User: The target is a PAS domain-containing protein from Nocardiaceae.

Target sequence: MRSDRATTLHDGSGALAFYNSACSNLLGYDSGELALLGSSAVLHPADTEALADATARAYAALDGSADARLRLVHKDGGAVEVDLELSRVQVGDRRYLLVESTPVAPAA

Starting antibody Fv, with the heavy chain (HC) and light chain (LC) each numbered sequentially: VH: EVQLQQSGAELVKPGASVKLSCKASGYTDTYDYMHWVKQRPGRGLEWIGRISPKDGIIKYNEKFKSKATLTVDKPSSTAYMQLSSLTSEDSAVYYCARGYSDENDGLAYWGQGTTLTVSS VL: QAVVTQESALTTSPGETVTLTCRSSTGAGVLNSAVNWVQEKPDHLFTGLIGGTSYRLPGVPARFSGSLIGNKAALTITGAQTEDEAIYFCALSVKRRFVFGGGTKLTVL

A model of the two together, with the target as the first chain:
């Protein structure tokens, strides 16, 4: 399990149910700040449709997964381009959307 | 109907690199991933990785992350796989394959395979 | 990494029903995956048969079906024909990454 990747869980309404410290490190927030902001506050506003499309694709896919490339917003205002992996998961009797984010490496 | 045409057989020396191609024709969805698969004697298949032609997102099997490089040329509908630092372990038949739809990645369509022989 | 196991070989006759199975080393792995079936005929001719565990891909004869039986995925050929002699691979898909089984050589005599 790669627990060092920026990881979030979202419930059926899209609300943030969990995030790990790699999310805070990626986006420059202190521990706990992301919970107060919610996930929509860190998505680049131009990528709202891209995230909605990827979410729909993950729910429709037979293996429950989808990929997307989009931008998150660092606390300092800069865009952070990431590759997302979205997965349907069940934890106990609840369904969640798992989102794993990997920064896109700059060209060499 | 989707058809995948792969480049011809290769005979190469250890240490070299090779670039294999896979040209797609027929209708394809922009989210249909191109997958690459290795078949060695003894009938095993190994998934190498996948690339999305729409956004260029690439995922590799960790075993192949330092061996294979996937690219795509959208104007020609051609996917490429470069294999570097070749050894005899790389001798195999290599396939490109595509899923059926964005919802069903069931590897419906396969190329004819490219035989790579690495001879010392 | 999960190991995916299939019967190495099976023999059947024309008209008979035969079932090929696919098992993950992690027990419940086929239940948590999309299971795909592909057919290899001589000279490396690969064709997809089943996607998403039970979805028969277009153009595939109705005699082929995919299902779950206990902790195994199954490919059933109802009324096998001589042209069904081939090698059949299952592949587990999680996050659109595949792990293949070793393949089952089906002989139709």
């Amino acid at each position: 399990m790669r627990s060092d990747r920026a990881t979030t869980l979202h419930d059926g309404s899209g609300a943030l149910a969990f995030y790990n410290s790699a999310c805070s490190n990626l986006l420059g927030y202190d521990s706990g700040e992301l919970a107060l902001l919610g996930s929509s506050a860190v998505l680049h506003p131009a990528d709202t449709e891209a995230l909605a499309d990827a979410t729909a694709r993950a729910y429709a896919a037979l293996d429950g997964s989808a990929d997307a490339r989009l931008r998150l917003v660092h606390k300092d205002g800069g865009a952070v381009e990431v590759d997302l992996e979205l997965s349907r998961v069940q934890v106990g009797d609840r369904r969640y959307l798992l989102v794993e984010s990997t920064p896109v490496a700059p060209a060499a | 109907e989707v058809q995948l045409q792969q480049s011809g057989a290769e005979l190469v020396k250890p240490g070299a690199s090779v670039k294999l191609s896979c040209k797609a024709s027929g209708y394809t969805d922009t989210y249909d991933y191109m997958h690459w698969v290795k078949q060695r004697p003894g009938r095993g298949l190994e998934w190498i990785g996948r690339i999305s032609p729409k956004d260029g997102i690439i995922k590799y099997n960790e075993k192949f992350k330092s061996k294979a490089t996937l690219t795509v040329d959208k104007p020609s509908s051609t996917a490429y796989m470069q294999l570097s630092s070749l050894t005899s372990e790389d001798s195999a038949v290599y396939y490109c394959a595509r899923g059926y739809s964005d919802e069903n990645d069931g590897l419906a369509y396969w190329g004819q395979g490219t035989t790579l022989t690495v001879s010392s | 990494q999960a190991v995916v196991t299939q019967e190495s070989a099976l023999t059947t006759s024309p008209g008979e029903t035969v079932t090929l199975t696919c098992r993950s080393s992690t027990g419940a792995g086929v239940l948590n995956s999309a299971v795909n079936w592909v057919q290899e005929k001589p000279d490396h001719l690969f064709t997809g048969l089943i996607g998403g565990t039970s979805y028969r891909l277009p153009g595939v004869p109705a005699r082929f079906s995919g299902s779950l039986i206990g902790n195994k995925a199954a490919l059933t050929i109802t009324g096998a024909q001589t042209e069904d002699e081939a090698i059949y691979f299952c592949a587990l898909s999680v996050k659109r990454r595949f792990v293949f089984g070793g393949g089952t050589k089906l002989t139709v005599l």

Model: All structures and effects on binding here are computed predictions, not measurements.

User: What does HC Y33F do?

Model: It is predicted to be very harmful. In CDR-H1, Y33 hydrogen-bonds to D67 on a target strand. Phenylalanine lacks the hydroxyl, and the mutant has no reliable placement on the target, suggesting that this bond anchors the complex.

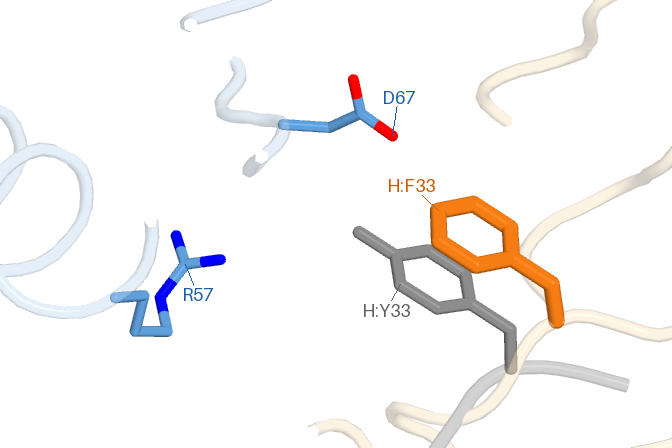
HC Y33F near target R57 and D67, with the old side chain gray, the new one orange and target residues blue. In every panel, a dashed line is a polar contact in that particular model; the text goes by what most predictions agree on, which may be fewer bonds.

User: And HC N104P?

Model: This is expected to hurt badly. N104 in CDR-H3 rests against L62 in a target loop, whereas the mutant finds no convincing binding mode. Proline restricts the backbone and may distort CDR-H3.

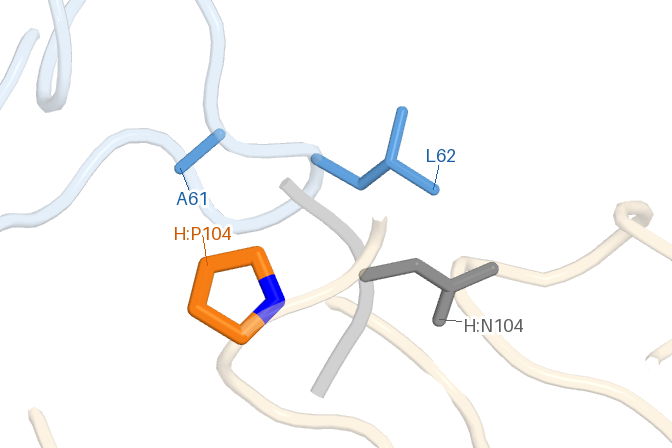
HC N104P, overlaid on the parent's pose, near target A61 and L62.

User: What about HC I57V with LC G52L?

Model: The predicted effect is strongly negative, with no dependable complex. HC I57 in CDR-H2 lies across target D67, A68, R69 and D83, while LC G52 in CDR-L2 only grazes target L62. Valine could underfill its site or leucine could crowd the other; this mutant cannot distinguish them.

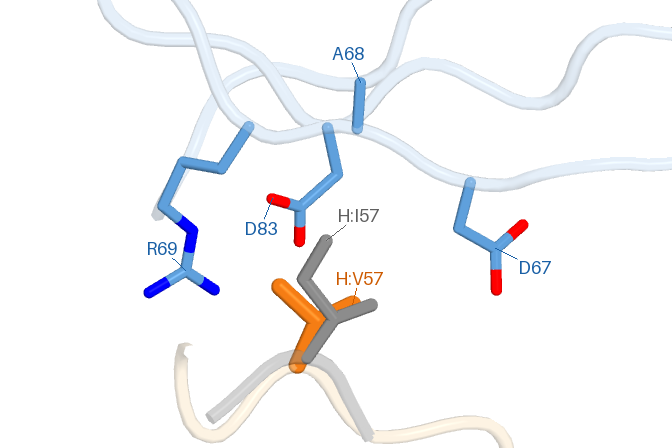
HC I57V, overlaid on the parent's pose, near target D67, A68, R69 and D83.

User: How does HC E103I fare?

Model: It is predicted to be harmless but no improvement, so the parent sequence stays. Both side chains at this CDR-H3 position touch target A60, and the backbone hydrogen bond to target L62 survives, so the charge seems dispensable. Isoleucine also reaches target A61, while HC Y31 loses its hydrogen bond to target D53.

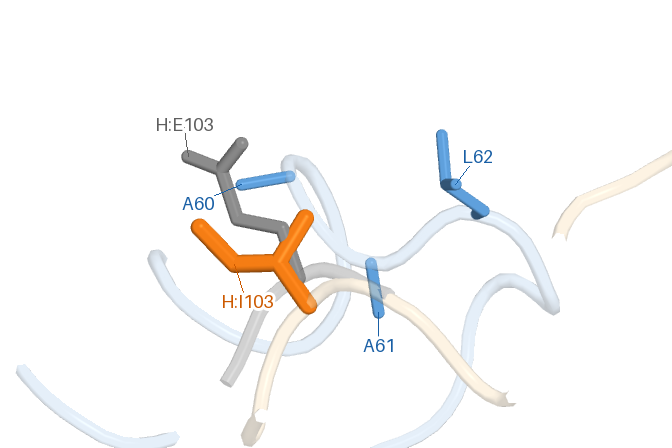
HC E103I near target A60, A61 and L62.

User: What happens with HC Y31N and LC S93Y?

Model: Together they are expected to hurt severely. HC Y31 in CDR-H1 meets the target helix, bonding to D53 and leaning on R57; LC S93 in CDR-L3 hydrogen-bonds to target D63. The mutant's placement is uncertain, and either the lost ring at 31 or the added bulk at 93 could be responsible.

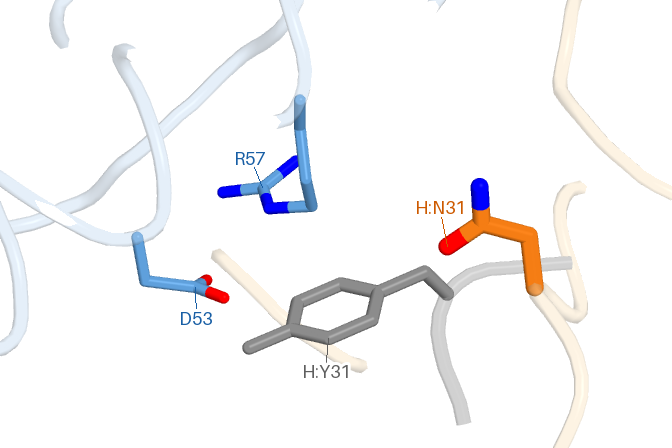
HC Y31N, overlaid on the parent's pose, near target D53 and R57.

User: And HC I57V alone?

Model: It is predicted to be very harmful by itself, again leaving no trustworthy complex. Valine is just one carbon smaller, so the fit against target D67, A68, R69 and D83 appears exacting.

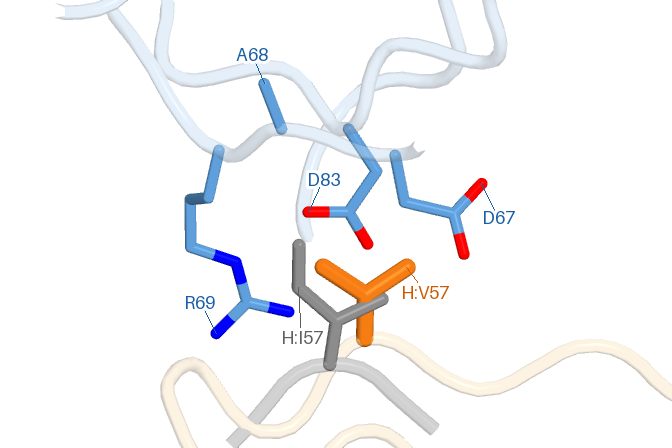
HC I57V near target D67, A68, R69 and D83.

User: What about HC Y31I/I57Q?

Model: The predicted effect is strongly negative. The pair removes the ring beside target R57 and puts a polar amide where isoleucine covered the target strands. No clear binding mode emerges, and the blame cannot be divided.

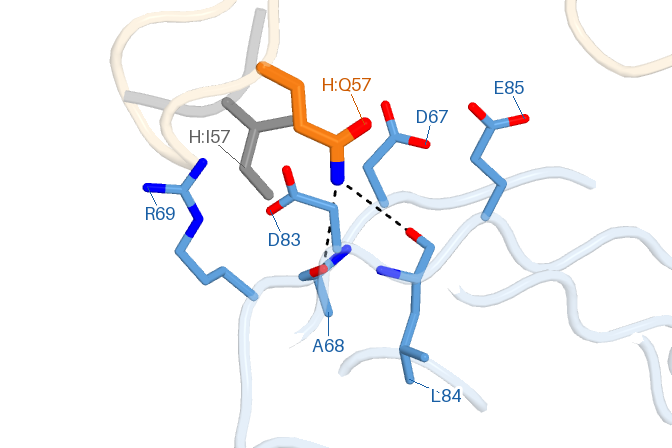
HC I57Q near target D67, A68, R69, D83, L84 and E85.

User: What does LC R96K do?

Model: It is expected to help, and this mutant becomes the parent sequence. Lysine in CDR-L3 keeps arginine's hydrogen bonds involving the backbone, with target D63 and S65, and adds a salt bridge to D63. Its smaller charged tip probably suits that acidic loop better. Elsewhere, HC D55 gains a backbone hydrogen bond to target R69, while LC K95 loses one to D63.

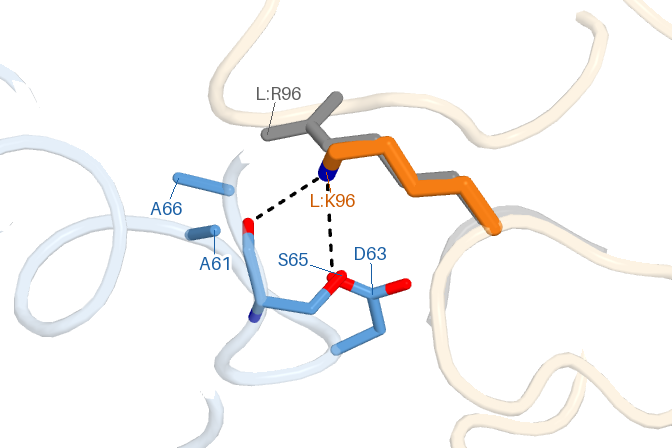
LC R96K near target A61, D63, S65 and A66.

User: How about HC S52F/D55E?

Model: The pair is predicted to be helpful and joins the parent sequence. In CDR-H2, S52 had no lasting contact, but phenylalanine settles against target D67. E55 keeps the backbone bond to target R69 and now also lies against that residue. Both plausibly extend coverage of the strand, though neither is isolated.

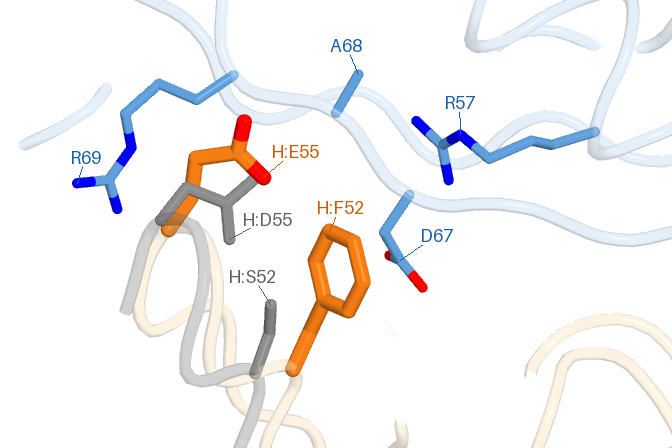
HC S52F/D55E near target R57, D67, A68 and R69.

User: And LC S93M?

Model: This is expected to hurt greatly. Methionine touches target D63 instead of hydrogen-bonding to it. HC K59 gains salt bridges, but HC Y33 loses its bonds to target D67 and HC Y31 leaves target R57. The larger side chain seems to shift the whole interface.

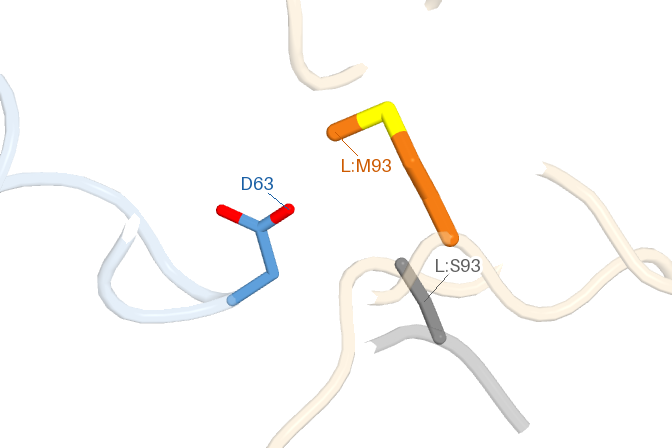
LC S93M near target D63.

User: What about HC E103Y with LC G52R?

Model: The predicted effect is negative. HC Y103 keeps its backbone bond but trades contact with target A60 for L62. LC R52 reaches from grazing distance to bond with the L62 backbone, yet approaches the positive target R88. LC A34 and S93 also lose target D63. Crowding or repulsion could explain the result.

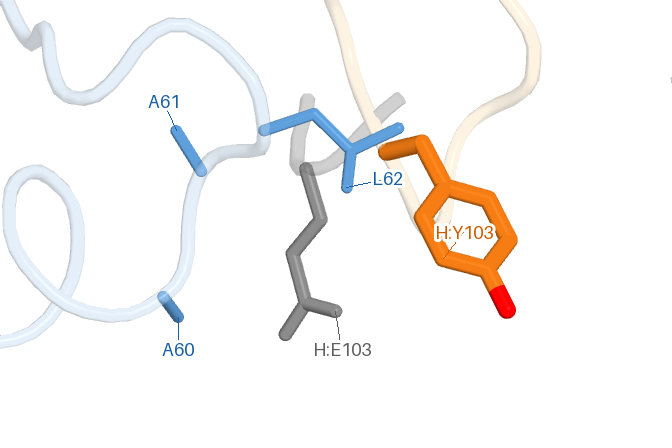
HC E103Y near target A60, A61 and L62.

User: How do HC K59R and LC A34V fare together?

Model: They are predicted to be helpful, and both enter the parent sequence. In CDR-H2, R59 forms a salt bridge with target E85, which lysine merely touched in the parent, though it remains near target R5. In CDR-L1, valine keeps alanine's contact with target D63. Either may contribute. LC S93 loses its bond to D63, so that bond appears nonessential.

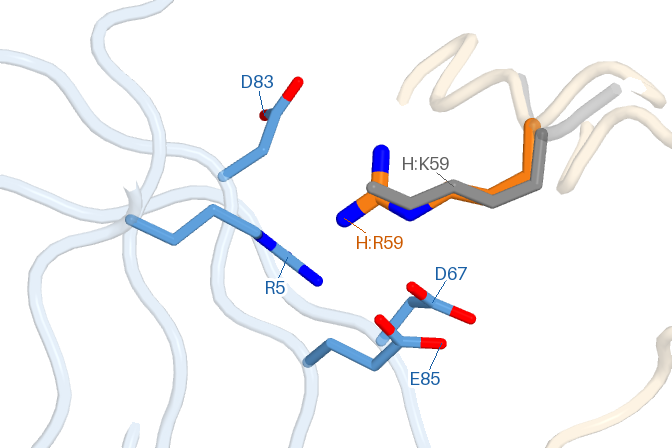
HC K59R near target R5, D67, D83 and E85.

User: What happens with HC Y33L and LC K95R?

Model: They are expected to hurt badly. HC Y33 bonded to both the side chain and backbone of target D67, while leucine holds no stable contact. In CDR-L3, R95 keeps lysine's salt bridge to target E100 and adds one to E85, but nears target R5. Given HC Y33F, the lost tyrosine is the likelier cause.

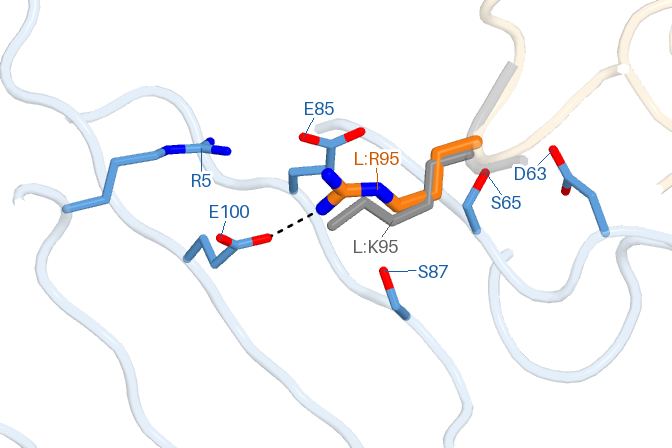
LC K95R near target R5, D63, S65, E85, S87 and E100.

User: And HC Y33W/R59K?

Model: The predicted effect is strongly negative. Tryptophan only brushes target D67, losing tyrosine's hydrogen bonds. K59 bridges to target D67 as well as E85, but HC R50 loses its own bridge to E85. Earlier parents accommodated K59, which casts more suspicion on tryptophan.

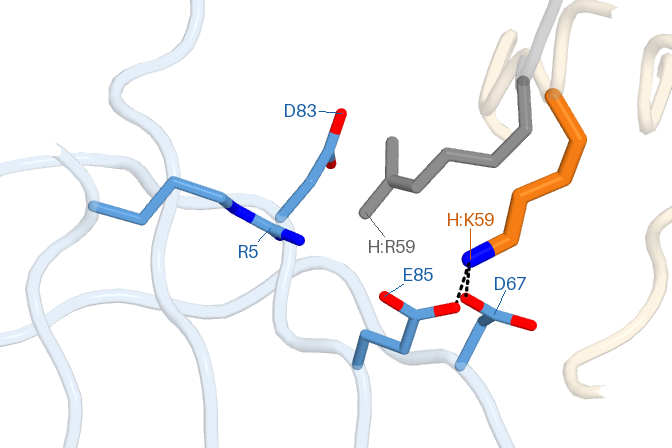
HC R59K near target R5, D67, D83 and E85.

User: What does HC N104D do?

Model: It is predicted to be harmless, with no gain, and is not kept. Aspartate rests on target L62 as asparagine does, suggesting that shape matters more than charge here.

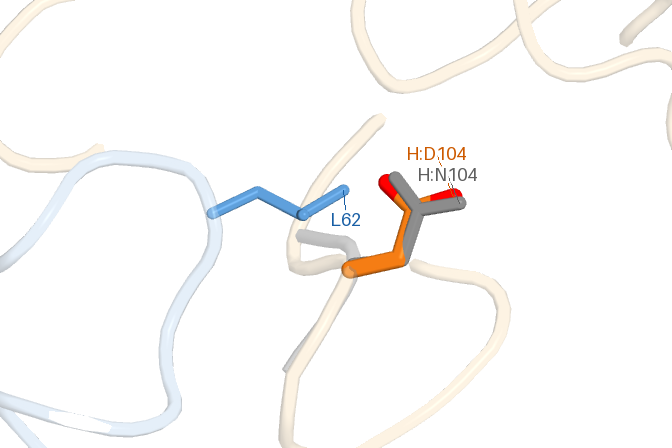
HC N104D near target L62.

User: What about HC Y33L/I57L?

Model: This is expected to hurt severely, with no credible complex. It removes the hydroxyl that bonds to target D67 and moves the branch point of the side chain covering D67, A68, R69 and D83. Either change might suffice.

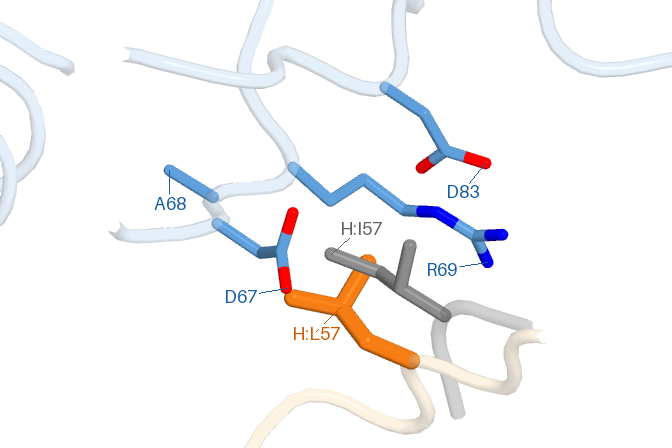
HC I57L near target D67, A68, R69 and D83.

User: Which design is best overall?

Model: The one carrying HC S52F/D55E/K59R and LC A34V/R96K, whose modelled interface is confident and whose predicted binding is far better than the start's.

Its sequence: VH: EVQLQQSGAELVKPGASVKLSCKASGYTDTYDYMHWVKQRPGRGLEWIGRIFPKEGIIRYNEKFKSKATLTVDKPSSTAYMQLSSLTSEDSAVYYCARGYSDENDGLAYWGQGTTLTVSS VL: QAVVTQESALTTSPGETVTLTCRSSTGAGVLNSVVNWVQEKPDHLFTGLIGGTSYRLPGVPARFSGSLIGNKAALTITGAQTEDEAIYFCALSVKKRFVFGGGTKLTVL

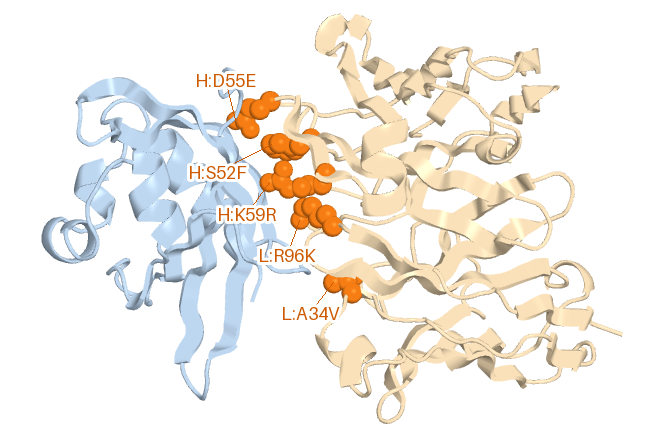
The whole final complex, with the target pale blue, the binder pale orange and the changed side chains as orange spheres.

User: What does this target want from a binder?

Model: The predictions favor a close fit around target D67 to R69: tyrosine at HC 33 for hydrogen bonding and isoleucine at HC 57 for shape, supported by the HC F52/E55 pair. They favor positive side chains facing the target's acids, with HC R50 at D67 and E85, HC R59 and LC R97 at E85, LC K95 at E100 and LC K96 at D63. HC Y31 covers target R57, while HC 103 and 104 hold target L62 and tolerate some changes in charge.

They disfavor replacing HC Y33 or I57, proline at HC 104 and bulk at LC 93. Larger residues at LC 52 are also suspect, though they appear only alongside other substitutions.